Biochemist: How does a helical minibinder hold on to a patch of strands and loops where nonpolar side chains lie among charged ones? That is the problem posed by this Microbacteriaceae nucleotidyltransferase.

The target sequence is: MSISYTAEAVTLWVDDDVPSRMVWNGRRWRVSDMPTPLEDLAWSRVTHPPMIRGWRFQATNELGVSFVFDVIWSVSDREWSLVRVYD

The starting binder, 92 residues long, is: SEEERRRERRRLLEAAAEIVEELVRRGEGPLSEEESEEISRRRNRIFQRLSPLLDEDSFFEIVELLREIVENPERRRELAEEFRRLVEELKR

Backbone model:
């Protein structure tokens, strides 16, 4: 498992307040697990979770490749930003 | 407004075509890491803003064709002509 850190804009579709699809690296990714708010994950790992609007989810592309992604909402840029990829 | 949305759509489609045409002008040689990152950032920002302005099938056609252009330098000129045609169709 590798962790890559990035700060790049992605296109994210949110259905019923939950991520469902993403475009990243020129490919379509279908969310393939139950996304977890990053606030919830921060709670499990630290004592002062950040109040950041974000998600961790697994997504699978058309080639059957799956990674886990951390995305956050950038207030300043008004966009979803991919901050970590776990392959 | 609807008119502002159409103008923005056309602007973003043209910006995407300009990326492709820059790639053609650079030829088939490898891009530096810095060049690749700059192109990727421009593409991602365009895609994020363009997606709500196109129907889903049209948007993904743009996404997929641009990826093919990046990944196939030997066919880049041919694919770029196709990309420009698609952009002009969607700008109408």
């Amino acid at each position: 498992m590798s962790i890559s850190y990035t700060a790049e804009a992605v296109t994210l579709w949110v259905d019923d307040d939950v991520p469902s699809r993403m475009v990243w690296n020129g490919r379509r990714w279908r969310v393939s697990d139950m996304p977890t708010p990053l606030e919830d994950l921060a709670w499990s790992r630290v004592t002062h979770p950040p109040m950041i609007r974000g998600w961790r989810f697994q997504a699978t592309n058309e080639l059957g490749v799956s990674f886990v992604f951390d995305v956050i909402w950038s207030v300043s840029d008004r966009e979803w930003s991919l901050v970590r990829v776990y392959d | 407004s609807e008119e502002e949305r159409r103008r923005e759509r056309r602007r973003l489609l043209e910006a995407a075509a300009e990326i492709v045409e820059e790639l053609v002008r650079r030829g088939e040689g490898p891009l530096s890491e810095e060049e690749s990152e700059e192109i990727s950032r421009r593409r991602n920002r365009i895609f994020q803003r363009l997606s709500p302005l196109l129907d889903e099938d049209s948007f993904f056609e743009i996404v997929e064709l641009l990826r093919e252009i990046v990944e196939n330098p030997e066919r880049r000129r041919e694919l770029a002509e196709e990309f420009r045609r698609l952009v002009e169709e969607l700008k109408r």

Structural biologist: It has to cover nonpolar surface while leaving polar groups with partners or water. All the structures and binding changes we discuss are computed, not measured in a lab.

Biochemist: On the binder's third helix, Phe60 rests against the target's Trp13, Val23 and Arg28. Is the interaction likely to be reinforced by Phe60→Val?

Structural biologist: No, it is predicted to be undermined. No reliable bound arrangement emerges, so I can only infer that valine is too short, or that its branching suits the helix poorly.

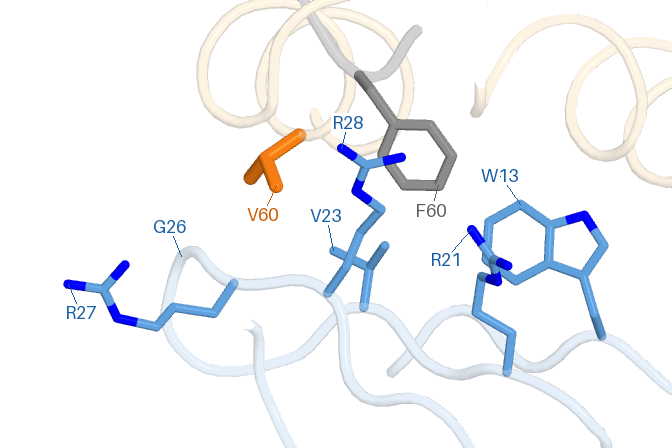
Binder Phe60→Val, with the old side chain gray, the new one orange, and target residues including Trp13, Val23 and Arg28 blue. Each close-up shows one of several predicted models, with close polar atoms joined by dashes; the description keeps to bonds found in a majority of the models.

Biochemist: True or false: Phe60→Gln, facing that same patch, binds less tightly than the starting design.

Structural biologist: True, predicted binding is far weaker, with no dependable placement. A polar amide is probably a poor cover for the target's Trp13 and Val23.

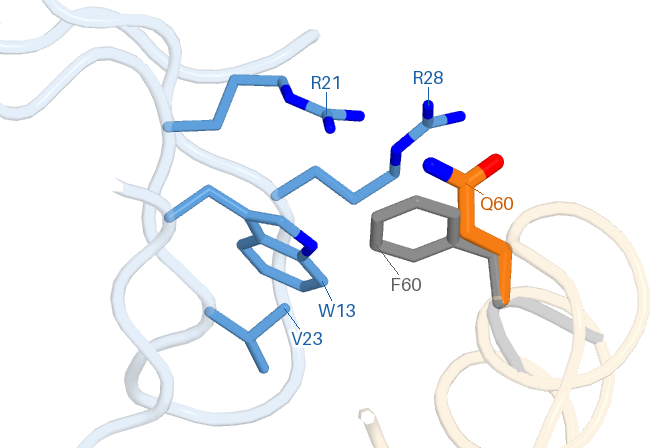
Binder Phe60→Gln, overlaid on the earlier design's pose, with target Trp13, Val23 and Arg28.

Biochemist: Is binding impaired by Phe60→Trp, which keeps an aromatic ring there?

Structural biologist: Yes, the prediction is severe impairment. The complex is again uncertain, but the larger ring may not fit. Phe60 stays.

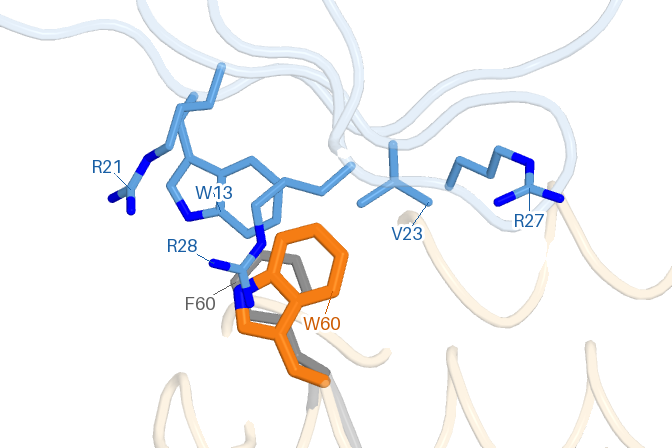
Binder Phe60→Trp beside target Trp13, Val23 and Arg28.

Biochemist: Arg43, on the binder's second helix, only grazes the target's Asn25 and Gly26. Would Arg43→Met hurt the binder's grip?

Structural biologist: Yes, it is expected to weaken binding. There is no trustworthy pose to inspect, though methionine cannot donate the hydrogen bonds that arginine might offer this loop.

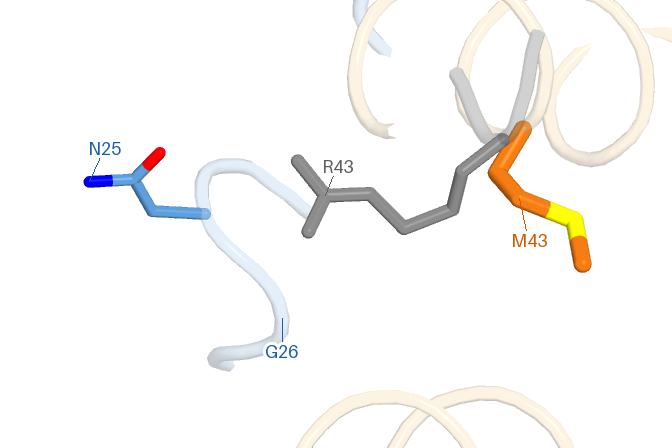
Binder Arg43→Met near target Asn25 and Gly26.

Biochemist: The binder's Asn44 lies against target Ala9, hydrogen-bonding to its backbone and to Glu8. Is Asn44→Leu a gain-of-affinity substitution?

Structural biologist: No, predicted affinity falls sharply, and the binder finds no convincing position. Leucine's side chain cannot make those hydrogen bonds, which may be why. The starting design remains the best so far.

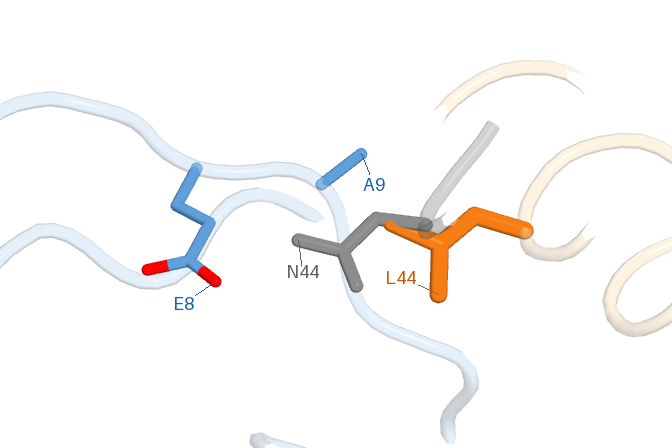
Binder Asn44→Leu with target Glu8 and Ala9.

Biochemist: The binder's Glu64 scarcely reaches target Arg28. Is the interaction likely to be reinforced by Glu64→Asp?

Structural biologist: Yes, greatly reinforced in the prediction, making this the best design so far. Asp64 forms a salt bridge with Arg28, so the shorter side chain seems to place the same charge better. The binder's Ser40 and Asn44 also gain hydrogen bonds to target Asn25, suggesting that the benefit spreads across the interface.

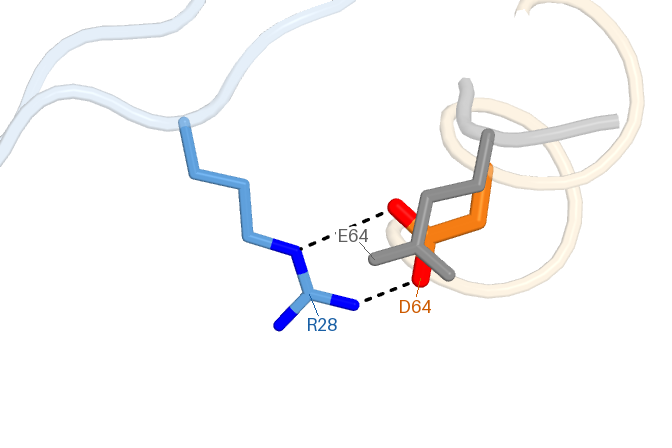
Binder Glu64→Asp with target Arg28.

Biochemist: With Asp64 kept, binder Gln48 touches the target's Val10 and Glu79, and its backbone hydrogen-bonds to Thr11. True or false: the Gln48→Ala variant binds less tightly.

Structural biologist: False; it is predicted to bind more tightly, and Ala48 is carried forward. The backbone bond survives, perhaps helped by a small, helix-favoring residue. The contacts alone don't explain the gain, since binder Ser40 loses its bond to target Asn25, and binder Arg67 its salt bridge to target Glu62.

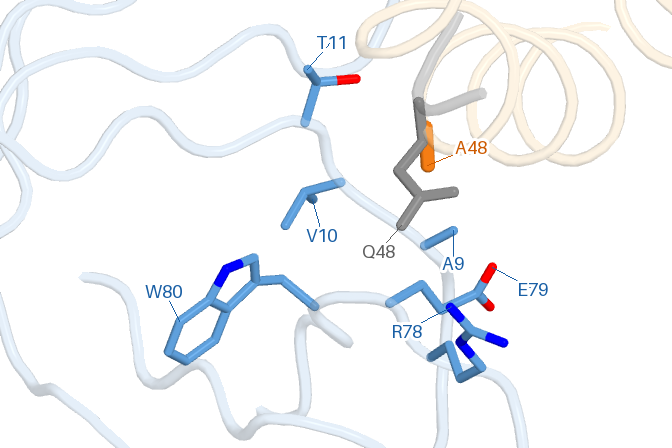
Binder Gln48→Ala among target Val10, Thr11 and Glu79.

Biochemist: Binder Phe47 hydrogen-bonds through its backbone to target Thr11, while binder Ser51 just brushes Thr11 and Trp13. Is binding impaired by Phe47→His + Ser51→Lys?

Structural biologist: Not at all; predicted binding is enhanced, and both join the best design so far. His47 only skims the target's Thr11, Val23 and Gly26, without that backbone bond, but Lys51 settles against Thr11 and Trp13. Lysine's long hydrocarbon stem plausibly covers the strand better, although this trial cannot separate the two substitutions.

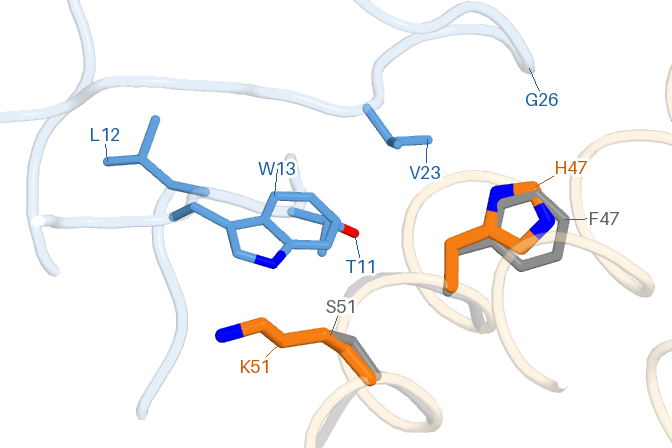
Binder Phe47→His + Ser51→Lys with target Thr11, Trp13, Val23 and Gly26.

Biochemist: So Lys51 now lies on that strand, and binder Glu56 has a hydrogen bond to target Trp13 and a salt bridge to Arg21. Would Lys51→Pro + Glu56→Leu hurt the grip?

Structural biologist: Yes, modelled binding weakens greatly, so neither is kept. Both new residues still touch Trp13, but the polar links disappear. Binder Phe59 also loses contact with target Thr11, and binder Phe60 with target Val23. Proline may distort the helix, the lost acid may matter, or both.

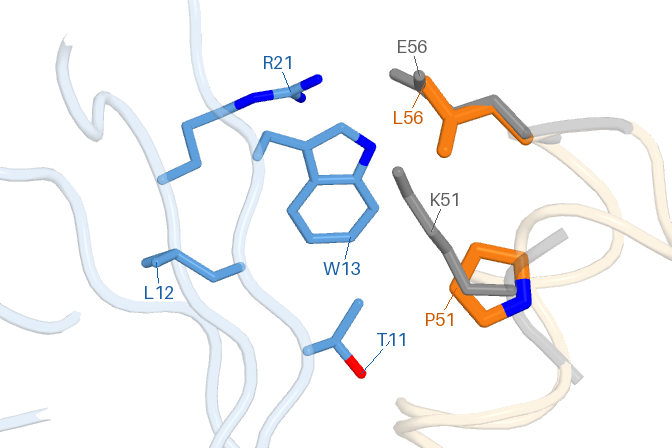
Binder Lys51→Pro + Glu56→Leu with target Thr11, Trp13 and Arg21.

Biochemist: In the best design so far, Asn44 hydrogen-bonds to the backbone and side chain of target Asn25. Does Asn44→Ser gain affinity?

Structural biologist: No, computed affinity is about unchanged, and Asn44 stays. Ser44 touches the target's Glu8 and Ala9, and both it and binder Ser40 hydrogen-bond to Glu8, while binder Arg43 lets go of target Asn25 and Gly26. Serine apparently trades one polar network for another, which leucine could not do.

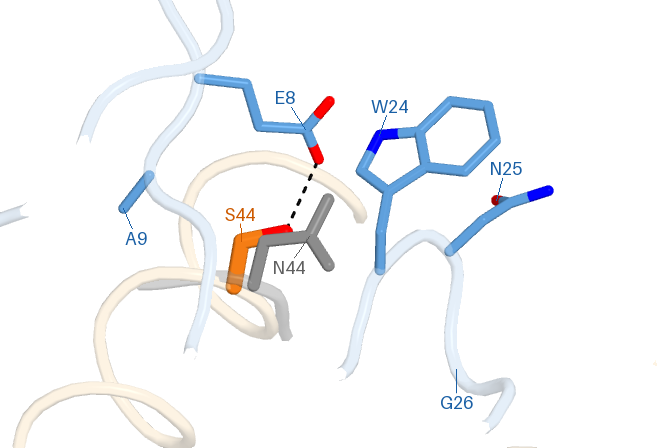
Binder Asn44→Ser near target Glu8, Ala9 and Asn25.

Biochemist: Binder Phe60 still meets the target's Trp13, Val23 and Arg28. Is Phe60→Leu likely to reinforce the interaction?

Structural biologist: No, the prediction leaves it much as it is, so Phe60 is retained. Leu60 keeps only the Arg28 contact, so an aromatic ring seems dispensable. Given valine, glutamine and tryptophan in the starting design, I infer a preference for a nonpolar side chain of intermediate size.

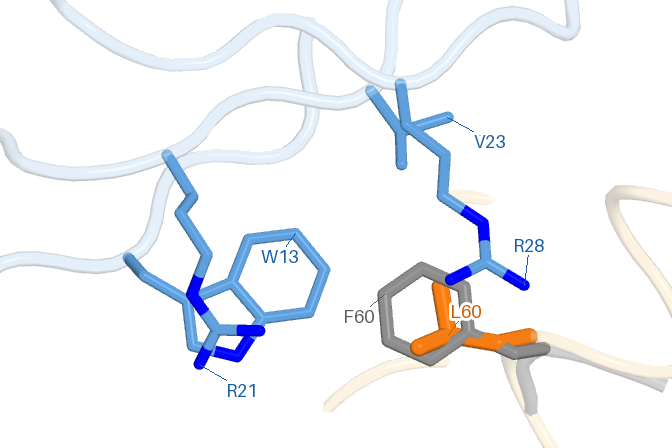
Binder Phe60→Leu facing target Trp13, Val23 and Arg28.

Biochemist: Binder Arg45 lies against target Glu79 in a salt bridge. True or false: Arg45→Tyr binds less tightly than the best design so far.

Structural biologist: False; predicted binding is roughly equal. Tyrosine gives up the bridge and hardly reaches target Ala9. Perhaps binder Arg49, which also pairs with Glu79, makes that bridge expendable.

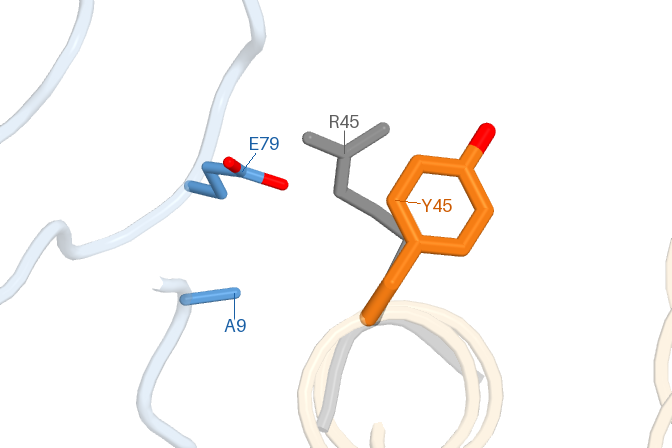
Binder Arg45→Tyr with target Ala9 and Glu79.

Biochemist: Binder Arg41 makes only glancing contact with target Glu8. Starting again with the Arg45 bridge intact, is binding impaired by Arg41→Lys + Arg45→Tyr?

Structural biologist: No, it is predicted to be preserved. Lys41 brushes Glu8, and Tyr45 brushes the target's Ala9 and Glu79. Both positions appear peripheral, and neither substitution is kept.

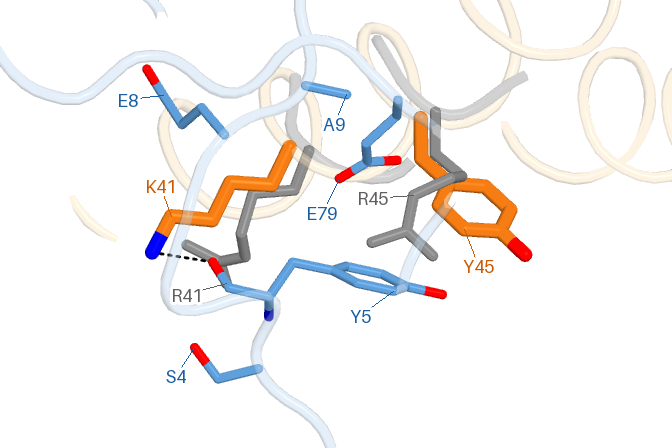
Binder Arg41→Lys + Arg45→Tyr near target Glu8, Ala9 and Glu79.

Biochemist: Binder Ser40 now only grazes target Asn25. Would Ser40→Phe loosen the grip?

Structural biologist: No, binding is expected to hold steady. The ring also just grazes Asn25, and binder Val63 loses contact with target Gly26. The added bulk seems to find nothing useful to cover, and Ser40 remains.

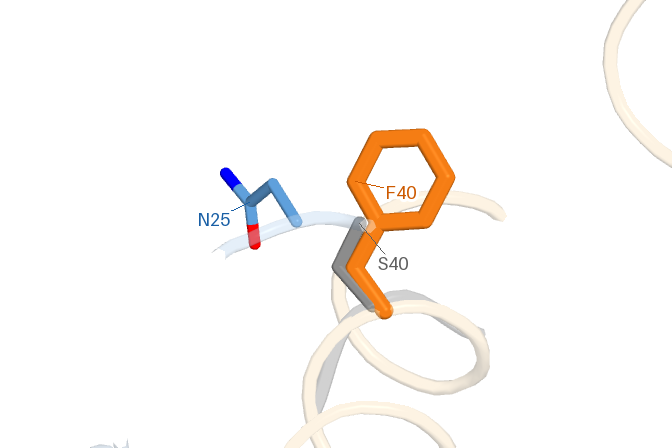
Binder Ser40→Phe beside target Asn25.

Biochemist: Binder Arg41 skims target Glu8, and binder Arg49 forms its salt bridge with target Glu79. Does Arg41→Lys + Arg49→Lys raise affinity?

Structural biologist: No, predicted affinity is about the same, and the arginines stay. Lys41 rests against Glu8 and Lys49 keeps the bridge, suggesting that either positive side chain serves.

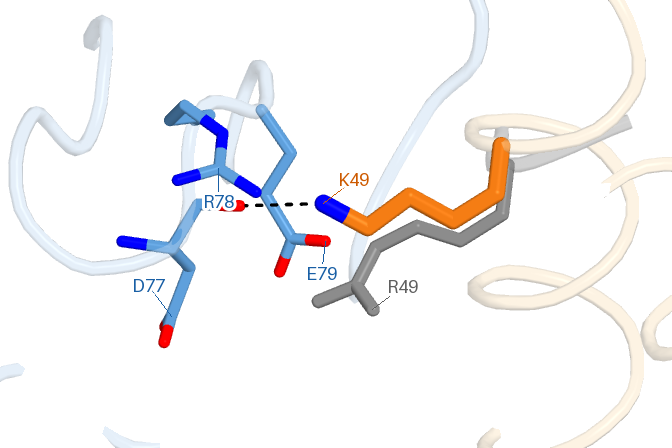
Binder Arg49→Lys with target Asp77, Arg78 and Glu79.

Biochemist: Take binder Arg41, at the fringe of target Glu8, and binder Phe60, on target Trp13, Val23 and Arg28. Is the interaction likely to be reinforced by Arg41→Asp + Phe60→Gln?

Structural biologist: No, it is predicted to be badly undermined, with no reliable complex. Aspartate might repel Glu8, but Phe60→Gln alone is very damaging in the starting design and could account for the loss.

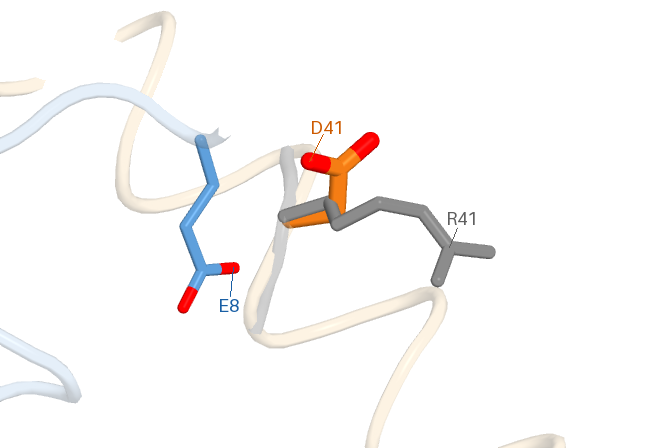
Binder Arg41→Asp, overlaid on the earlier design's pose, with target Glu8.

Biochemist: Which design is best overall?

Structural biologist: The one carrying Phe47→His + Gln48→Ala + Ser51→Lys + Glu64→Asp. It is predicted to bind far better than the start, with a confidently modelled interface.

Its sequence is: SEEERRRERRRLLEAAAEIVEELVRRGEGPLSEEESEEISRRRNRIHARLKPLLDEDSFFEIVDLLREIVENPERRRELAEEFRRLVEELKR

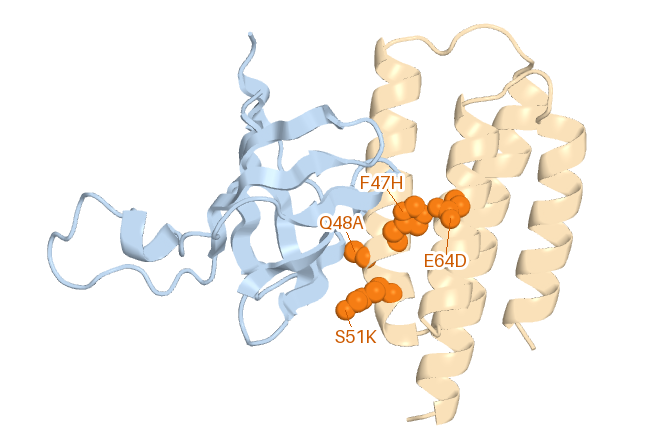
The whole final complex, with the target pale blue, the binder pale orange, and side chains that differ from the start as orange spheres.

Biochemist: What, then, does this target want from a binder?

Structural biologist: The predictions favor nonpolar cover over the target's Thr11, Trp13 and Val23, supplied by the binder's Phe59, Phe60 and Val63 and probably the stem of Lys51, whose benefit is seen only together with His47. Binder position 60 accepts phenylalanine or leucine, and alanine suits 48, where the backbone makes the hydrogen bond.

Around that patch, they favor acids facing the target's arginines. The clearest case is binder Asp64 with Arg28, where length matters as well as charge. Binder Glu56 and Glu71 pair with target Arg21 and Arg27, though neither is tested alone. The target's Asn25 and Gly26 take hydrogen bonds from binder Arg43, Asn44 and Arg67, and serine is also tolerated at 44. The substitutions tried at binder positions 40, 41, 45 and 49 offer no predicted gain.

The predictions argue against valine, glutamine or tryptophan at 60, against swapping the polar residues at 43 and 44 for nonpolar ones, and against combining proline at 51 with leucine at 56.